# Shaping a minibinder against a NUDT18-like phosphatase

The binder covers a surface of helices, strands and loops on the 8-oxo-dGDP phosphatase NUDT18-like protein from Psoroptidia, where nonpolar patches lie among many charged side chains.

Target sequence, possibly one domain of the protein: MGSSSIESIDSQINKIESILNGIITDNLDKEFLQVDYTLRQQNDESIARGIDPKVSNEFGPKIGLNVTFIVTAIIFNEQQEVLMIQEARSACAGSWYLPAGRVQPTELLETAIERAVLAESGLCFEPISIIKVESSHGNWFRFVYTGRITGGQLKTASKADEQSLQACYVNDVDNLALRSRDCLPLIEFARDYYRNGQSWHLPQLICKRYVPNLYLRLVVAVWDQKINKHRVIIAHSLSPHLPICQLNPTRSVHSTLKRFMQYIFGGNDGISNSSLVPPHKPVGLIAIEHDIANHSDQYDGLCLTLLVHCKHPDSPLHNAFTWTTLSNTGELLLAEKLSSRHKTIAHSVL

Starting minibinder, 91 residues: MEELIERLKEYRDKLYEVGADEQADITQDFIDDLKNAEPRDYAEVVYRFLERASESLWDFIEYSTNDEGFDLFDEAQMEVGDFYRENPFKI

In silico complex, binder last:
């Protein structure tokens, strides 16, 4: 390891710039061997505060057991009507909703949404972009897709089955007998994306990459007036890498981020001091990584890469971290991602 | 729903006690919205609260050192999120 630890900060700068450009390179597994903030550390901190941990240090994510991935799609036709599904299930029979499905352990997220749209609407769906990720705790995720219809036949009532009674493009969704009205704000969000697409992020899908657990990776950026560029944080506990922590399945992503930032900027005393953390704002997701687990000893992991803008970085870093700069091209990409919340994939906690 | 409202009142009171007044006010607004809503609108009201709470927690991270207030409001949001997950987005 010492003699093979020749990976440089420059190599990690290239990786950061690739992520900002929407490209994830094949650097499998090495990153996930260097987790900077583990469940063990999080649980130790809870115990120090008199709080019993609710998750094992040895948590292993499995879809359908202890992790849930939901996919949904908001699909407009040329008349800007939205594709709605009339539910068939007995508790919701006759009510209308968006196409949606649970991800199965043996399928990719995009396969799951294609399957759900086909089964519920009769239409062939091509996913184009995720526009929002919603999470609950650290183990429930919903991915909101946009895309287009490439074929199939809209399911009419004569083709009703156990998946749905029918599908319809609807102009006035508010007047439908909705299963639940929480789809209305989500449809509004997607209309803005379709209408103002040039001001939003480029189309982006799941990066197919095996991830052995649930992780949050950070690009923490601060503006440095002296050099007229941003600086970003690199971790180097073993070799240079982006700061990365385990998501805690019993905590929100908000809480996990807060604790990780306290670790990055705080002391090594096991109880983070929030007064040392500079003001910072999570901007949005710039990468989402997942792939099917192919072996019985593998887990259904997920890595979310979050861009964080840090405002006043005079606080010292934990000694496992350092500031660095990007190339001029990387700085332009970063500045664009920071220019608007629409330039990253929105994330909210449910 | 009545049980959720009683839990929210407990969170609101604790949030005021620890000085997280803005988050306590948001919780009270949500309680009022739930009491005034028709049952068919509960899911929309809950979803809009969860979005507002998520934004408030991000602002809280940006501008506050009140860890106890953050943790309380985050717990309240997660409890409301558990309630929300019984709707159609939870396939």
């Amino acid at each position: 390891m010492g003699s093979s630890s020749i990976e440089s900060i420059d190599s990690q700068i290239n990786k950061i710039e690739s992520i900002l450009n929407g490209i994830i390179t094949d650097n499998l597994d090495k990153e996930f061997l260097q987790v900077d903030y583990t469940l063990r550390q999080q649980n130790d901190e809870s115990i120090a505060r008199g709080i019993d941990p609710k998750v094992s240090n040895e948590f292993g994510p499995k879809i359908g057991l202890n992790v849930t991935f939901i996919v949904t799609a908001i699909i407009f036709n040329e008349q800007q009507e939205v594709l709605m599904i009339q539910e068939a299930r007995s508790a919701c029979a006759g009510s209308w909703y968006l196409p949606a499905g649970r991800v199965q352990p043996t399928e990719l997220l995009e396969t799951a949404i294609e399957r759900a749209v086909l089964a519920e609407s009769g239409l062939c769906f091509e996913p184009i972009s995720i526009i929002k990720v919603e999470s609950s705790h650290g183990n429930w995720f919903r991915f909101v897709y946009t895309g287009r219809i490439t074929g199939g036949q809209l399911k009419t009532a004569s083709k009703a089955d156990e998946q749905s009674l029918q599908a319809c493009y609807v102009n006035d969704v508010d007047n439908l007998a909705l299963r639940s009205r929480d789809c209305l704000p989500l449809i509004e969000f997607a209309r803005d994306y379709y209408r103002n697409g040039q001001s939003w992020h480029l189309p982006q899908l799941i990066c197919k990459r095996y991830v052995p657990n649930l992780y949050l990776r950070l690009v923490v950026a601060v503006w440095d007036q002296k050099i007229n560029k941003h600086r970003v944080i690199i971790a180097h506990s073993l070799s240079p890498h982006l700061p990365i922590c385990q998501l805690n399945p019993t905590r929100s992503v908000h809480s996990t981020l807060k604790r990780f930032m306290q670790y990055i900027f705080g002391g090594n005393d096991g109880i983070s001091n929030s007064s040392l953390v500079p003001p910072h704002k999570p901007v949005g997701l710039i990468a989402i990584e997942h792939d099917i687990a192919n072996h019985s000893d593998q887990y259904d992991g997920l890595c979310l890469t979050l861009l964080v803008h840090c405002k006043h970085p005079d606080s010292p870093l934990h000694n496992a971290f350092t500031w660095t700069t990007l190339s001029n091209t990387g700085e332009l990409l970063l500045a664009e991602k920071l220019s608007s919340r629409h330039k990253t994939i929105a994330h909210s906690v449910l | 729903m009545e049980e959720l409202i009683e839990r929210l009142k407990e969170y609101r009171d604790k949030l005021y006690e620890v000085g997280a007044d803005e988050q306590a006010d948001i919780t009270q607004d949500f309680i009022d919205d739930l009491k005034n809503a028709e049952p068919r609108d509960y899911a929309e009201v809950v979803y809009r609260f969860l979005e507002r709470a998520s934004e408030s927690l991000w602002d809280f991270i940006e501008y506050s050192t009140n860890d106890e207030g953050f943790d309380l409001f985050d717990e309240a949001q997660m409890e409301v999120g558990d309630f929300y997950r019984e709707n159609p987005f939870k396939i």

The binder meets this surface mainly through helices 3 and 4. Each trial mutates the working design, meaning the best binder so far. All structures and outcomes here are computed predictions, untested by experiment.

## Trial 1: Position 70

With valine in place of Phe70, the binder is predicted to hold the target far less firmly. On helix 4, the phenylalanine ring lies against target His254, Ser255 and Lys258, whereas valine reaches only Lys258. The short, branched side chain probably leaves this patch poorly covered, and Phe70 stays.

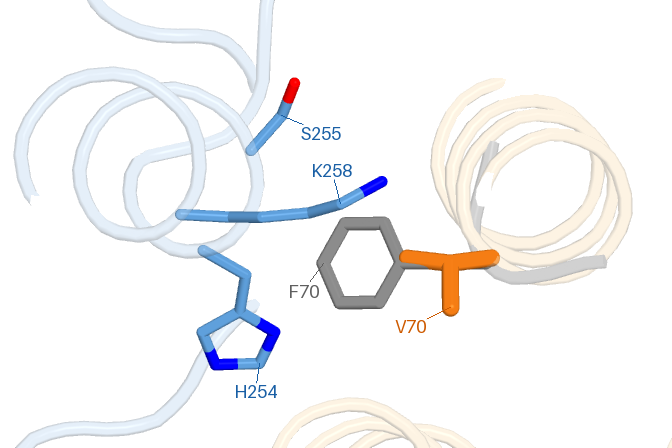
Valine (orange) in place of Phe70 (gray), with target His254, Ser255 and Lys258 (blue). Throughout, dashed lines are the polar contacts of just the one model drawn; the text follows the consensus of the predictions, so the two can differ.

## Trial 2: Positions 51 and 58

Binding after putting tyrosine in place of Glu51 and glutamine in place of Trp58 is predicted to be weaker. Both sit on helix 3. Tyrosine gives up a salt bridge to target Lys132, while glutamine gains a hydrogen bond to target His254 but loses the indole's contact with Leu257. Either loss could matter, and neither mutation is kept.

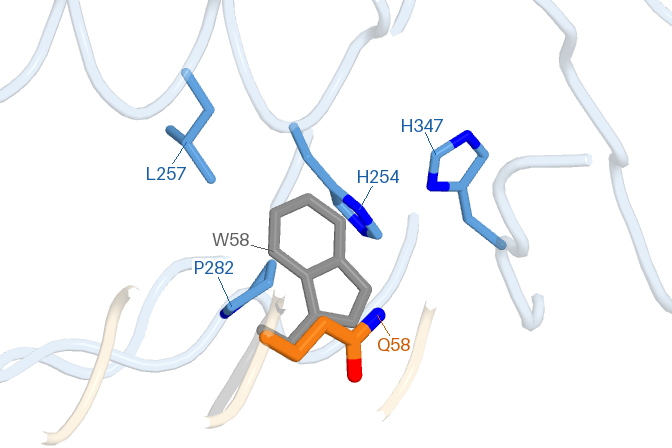
Glutamine in place of Trp58, with target His254, Leu257, Pro282 and His347.

## Trial 3: Positions 54 and 88

Carrying histidine in place of Ser54 and phenylalanine in place of Pro88, the binder is expected to be stronger than the working design. On helix 3, histidine preserves serine's hydrogen bonds to target His254 and the Val349 backbone, bonds to the His347 backbone too, and rests against His254 and Ser348.

On helix 4, Phe88 only grazes target Arg179 and Ser180, where proline had no lasting contact, but neighboring binder Phe89 now settles against target Ile70 and Trp140. Either site could supply the gain, and both mutations carry forward.

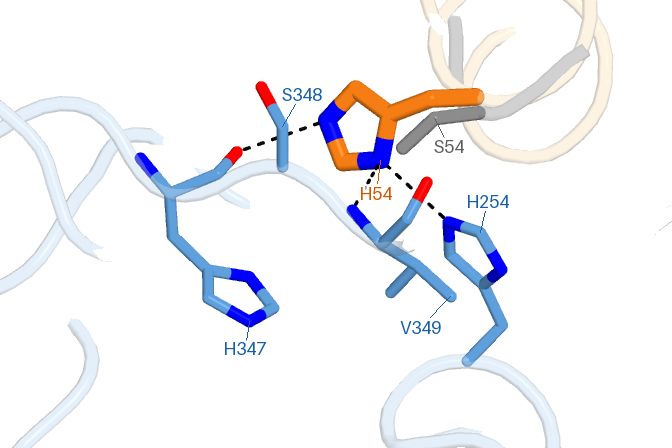
Histidine in place of Ser54, with target His254, His347, Ser348 and Val349.

## Trial 4: Positions 40 and 88

Within the binding region, methionine in place of Arg40 and tryptophan in place of Phe88 are predicted to disfavor binding. Methionine removes a like charge near target Arg181, but also the packing there, and binder Asp41 loses its salt bridge to that arginine. Tryptophan makes only the glancing contacts phenylalanine did. The lost interactions may outweigh any relief from repulsion, and the pair is dropped.

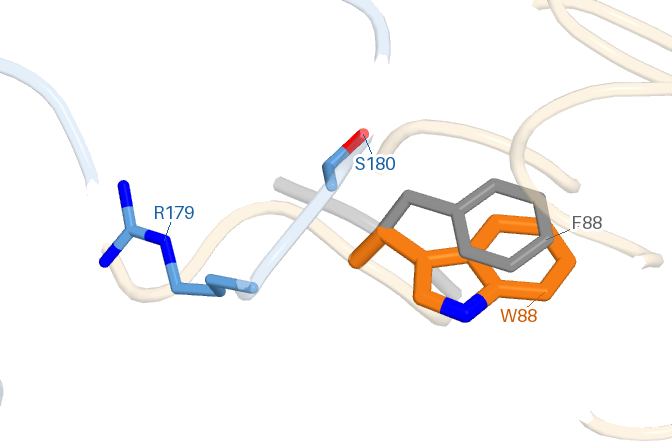
Tryptophan in place of Phe88, with target Arg179 and Ser180.

## Trial 5: Position 88

Leucine in place of Phe88 is predicted, relative to the working design, to be detrimental to binding. The ring brushes target Arg179 and Ser180, while leucine finds no consistent partner. Such faint contacts do not readily explain the outcome. The working design is unchanged.

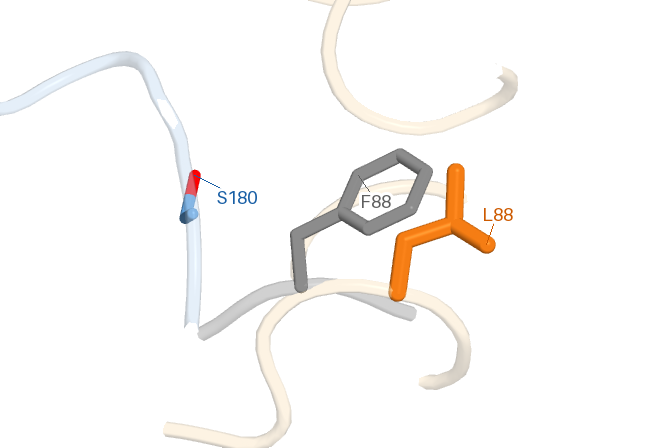
Leucine in place of Phe88, with target Ser180.

## Trial 6: Positions 44 and 57

Following mutation to serine in place of Glu44 and aspartate in place of Leu57, the binder is expected to bind more weakly. Helix 3 loses both the glutamate's salt bridge to target Arg181 and the leucine's packing against target His254. The replacements seem too short or too polar for these roles, though their effects cannot be separated. Both are discarded.

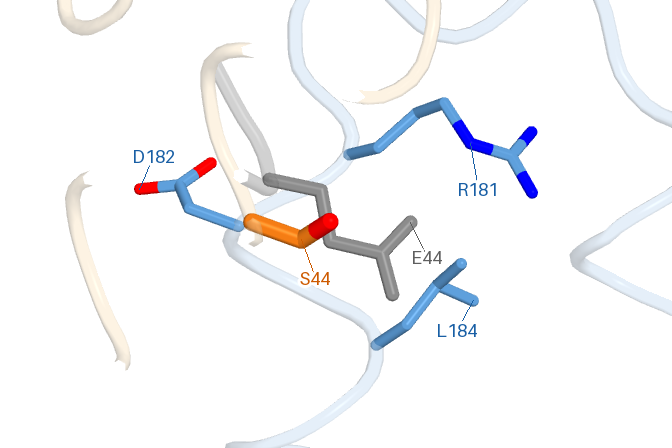
Serine in place of Glu44, with target Arg181, Asp182 and Leu184.

## Trial 7: Positions 41, 44 and 57

With glutamate in place of Asp41, glutamine in place of Glu44 and phenylalanine in place of Leu57, the modelled binder holds the target less firmly. The original acids form salt bridges with target Arg181; now Glu41 scarcely reaches it and neutral Gln44 offers a hydrogen bond. Phenylalanine meets target His254 as leucine does. Lost charge pairing is a plausible cause, and the set is not kept.

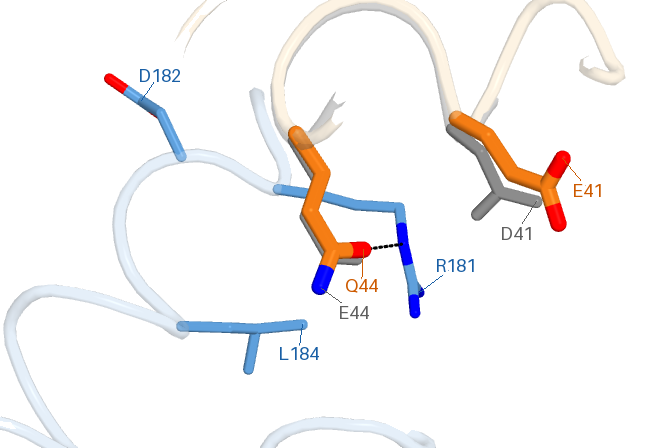
Glutamine in place of Glu44 and glutamate in place of Asp41, with target Arg181, Asp182 and Leu184.

## Trial 8: Position 77

Binding after putting histidine in place of Gln77 is predicted to be stronger. This helix 4 position keeps its packing and hydrogen bond to the backbone at target Val349, and now also lies against target His254 and Leu350. The imidazole probably helps by adding a flat packing surface while still serving as a polar partner. His77 joins the working design.

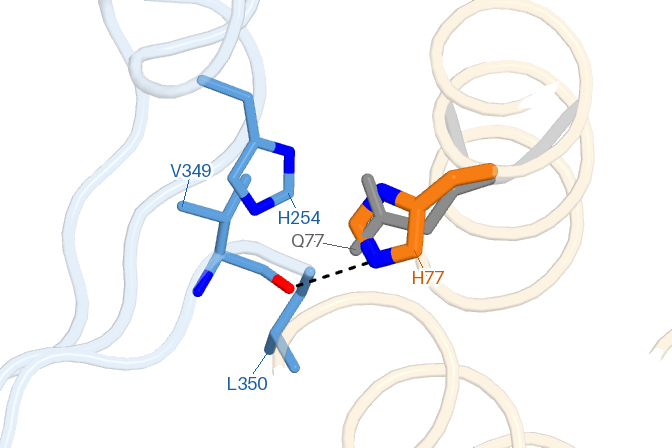
Histidine in place of Gln77, with target His254, Val349 and Leu350.

## Trial 9: Positions 54 and 61

Carrying aspartate in place of His54 and glutamine in place of Ile61, the binder is expected to be about as strong as the working design. Aspartate retains hydrogen bonds to target His254 and Val349 but not His347. On helix 3, Gln61 loses isoleucine's contact with target Pro282 and gains a main-chain hydrogen bond with His280. These exchanges may balance, and neither is adopted.

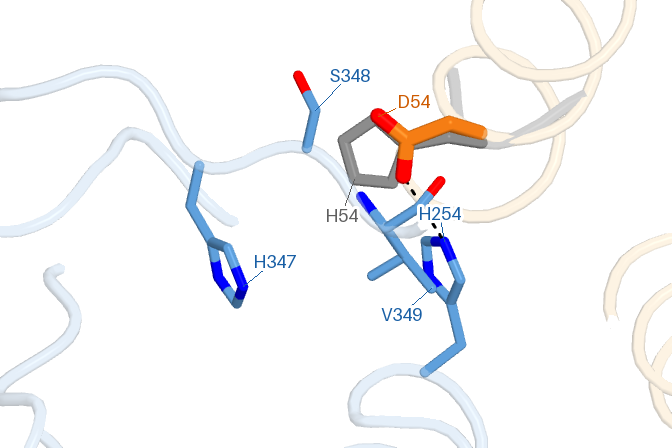
Aspartate in place of His54, with target His254, His347, Ser348 and Val349.

## Trial 10: Positions 61, 88 and 90

Within the binding region, leucine in place of Ile61, leucine in place of Phe88 and histidine in place of Lys90 are together predicted to favor binding. Leu61 keeps the packing against target His280 and Pro282 and adds a main-chain hydrogen bond with His280. In the binder's terminal loop, His90 rests against target Arg179, which lysine only skimmed, and bonds to it through its own backbone.

Leu88 hardly meets the target and was unfavorable alone, so the benefit may come from the other mutations, though neither is isolated. All three carry forward.

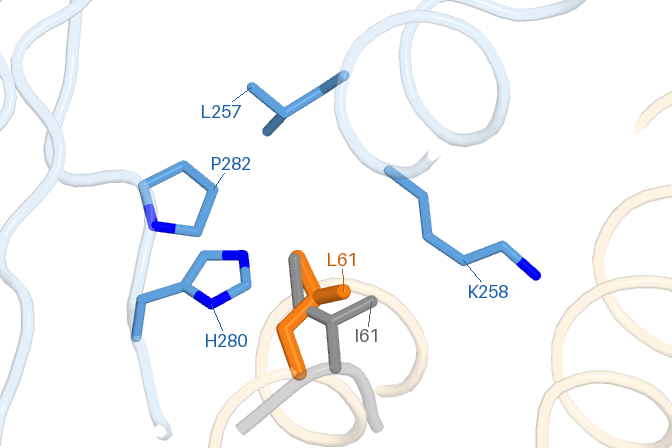
Leucine in place of Ile61, with target Leu257, Lys258, His280 and Pro282.

## Trial 11: Positions 57, 61 and 78

Alanine in place of Leu57, glycine in place of Leu61 and leucine in place of Met78 are predicted to be highly detrimental to binding. Alanine still touches target His254, but glycine gives up the close fit against target His280 and Pro282, and Leu78 on helix 4 no longer reaches target Arg251. Reduced packing and glycine's tendency to loosen helices could both contribute. None is kept.

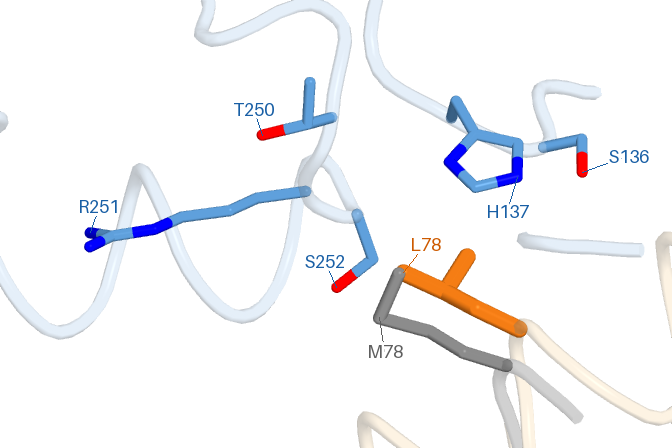
Leucine in place of Met78, with target Ser136, His137, Thr250, Arg251 and Ser252.

## Trial 12: Position 85

Following mutation to proline in place of Arg85, the binder is expected to bind more weakly. Arginine hydrogen-bonds to target Ser136 and His137 and lies against Trp140; proline sustains none of this. Binder Tyr84 also loses its bond to target Asp182. Lacking a backbone amide hydrogen, proline may disturb helix 4 as well, and Arg85 stays.

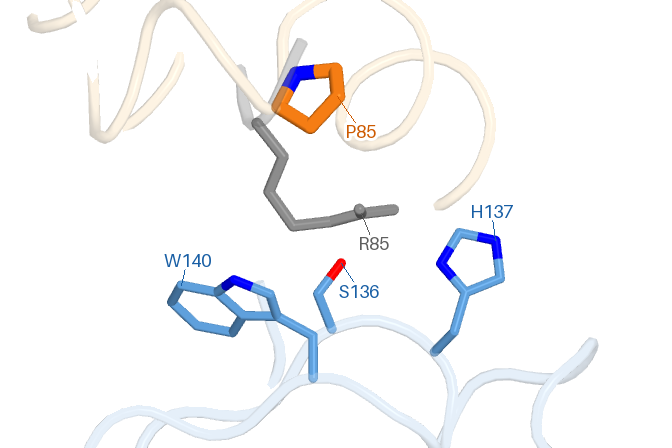
Proline in place of Arg85, with target Ser136, His137 and Trp140.

## Trial 13: Positions 48 and 85

With asparagine in place of Arg48 and glutamine in place of Arg85, the binder is predicted to hold the target about as firmly. Asn48 on helix 3 loses the salt bridge to target Glu188. Gln85 loses arginine's hydrogen bonds but still covers target Trp140. This suggests that proline's cost lies more in packing or helix shape than in those bonds. The working design keeps both arginines.

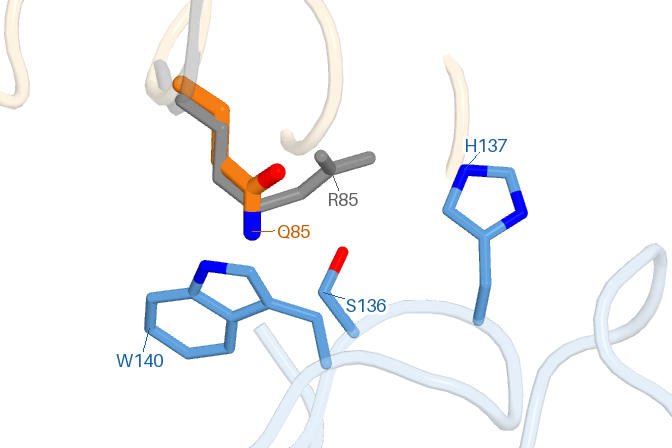
Glutamine in place of Arg85, with target Ser136, His137 and Trp140.

## Trial 14: Positions 55 and 57

Binding after putting serine in place of Glu55 and lysine in place of Leu57 is predicted to be far weaker. Glu55 only grazes target Arg341, whereas Leu57 sits against target His254. Neither replacement holds a contact, and binder Trp58 also loses its packing with that histidine. Together with trial 6, this suggests that position 57 tolerates charge poorly. The pair is dropped.

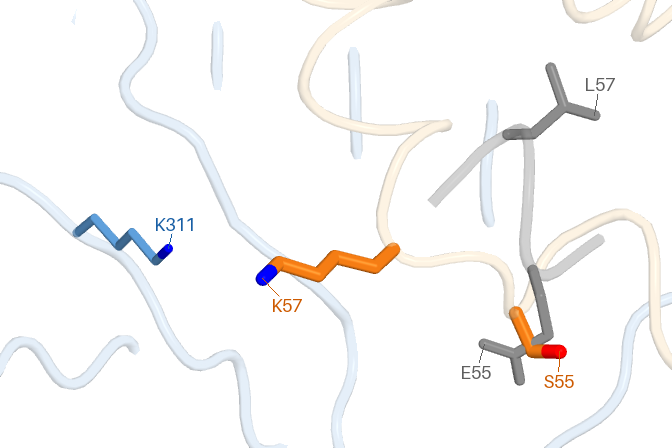
Lysine in place of Leu57 and serine in place of Glu55, with target Lys311 and the old binder superimposed on the new pose.

## Trial 15: Positions 41, 47 and 70

Carrying alanine in place of Asp41, glutamine in place of Tyr47 and leucine in place of Phe70, the binder is expected to be far weaker than the working design. On helix 3, tyrosine hydrogen-bonds to target Lys132 and Glu134 and nestles among Asp182, Pro185, Leu186 and Leu350; glutamine engages only Asp182. Alanine forfeits the salt bridge to target Arg181, and leucine, like valine earlier, misses target His254. The cost may be shared, and all three are discarded.

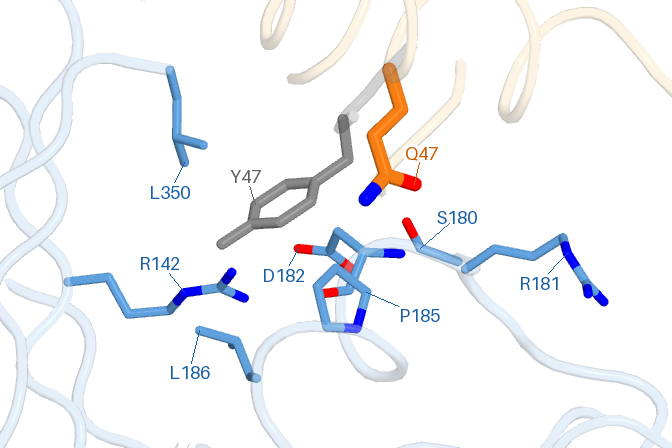
Glutamine in place of Tyr47, with target Arg142, Ser180, Arg181, Asp182, Pro185, Leu186 and Leu350.

## Trial 16: Positions 54 and 67

Within the binding region, serine in place of His54 and glutamate in place of Asp67 have a roughly neutral predicted influence on binding. Serine keeps hydrogen bonds to target His254 and Val349 but loses His347 and Ser348. On helix 4, glutamate preserves the salt bridge to target Lys258 and adds pairing with Arg259. Either this compensates, or histidine at 54 matters little. Neither mutation is adopted.

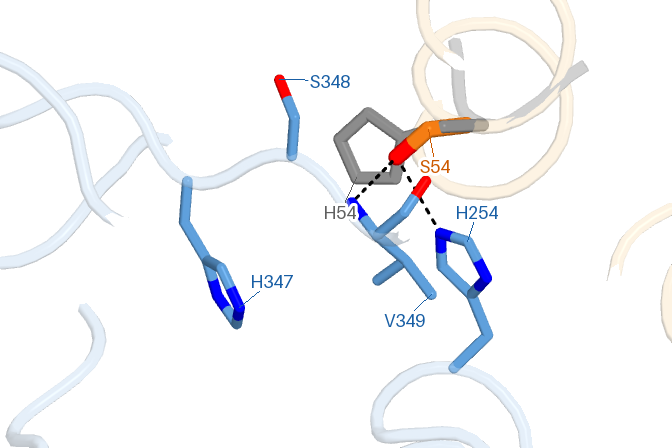
Serine in place of His54, with target His254, His347, Ser348 and Val349.

## What this target wants from a binder

The best design overall comes from trial 10 and is predicted to bind far better than the start. It carries the new residues His54, Leu61, His77, Leu88 and His90.

Final sequence: MEELIERLKEYRDKLYEVGADEQADITQDFIDDLKNAEPRDYAEVVYRFLERAHESLWDFLEYSTNDEGFDLFDEAHMEVGDFYRENLFHI

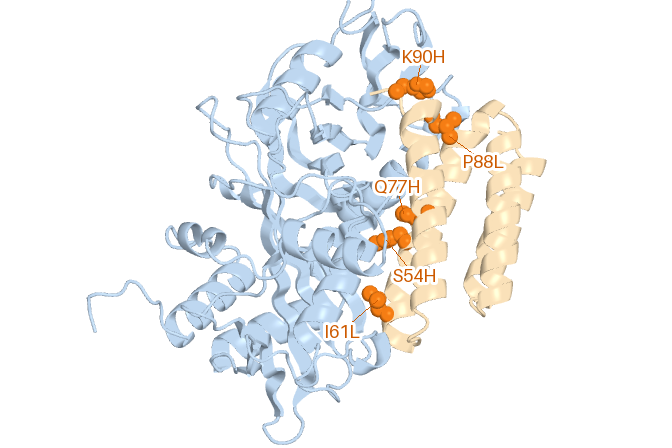
The final complex, with the target pale blue, the binder pale orange and side chains that differ from the start as orange spheres.

The predictions favor surrounding target His254 with rings and nonpolar side chains. Single mutations support binder Phe70 and His77, while combined mutations point to Leu57 and Trp58. Position 54 appears to accept several hydrogen-bonding side chains, and leucine suits position 61 beside target His280 and Pro282.

Elsewhere, combined trials favor binder Tyr47 for both packing and hydrogen bonding, Asp41 and Glu44 opposite target Arg181, and possibly His90 against target Arg179. Position 85 seems to need a helix-compatible side chain that reaches target Trp140.

The predictions argue against a smaller aliphatic residue at binder position 70 and proline at 85. With less certainty, they also discourage charge at 57, glycine at 61, removing the rings at 47 and 58, and neutralizing the acids that face target Arg181.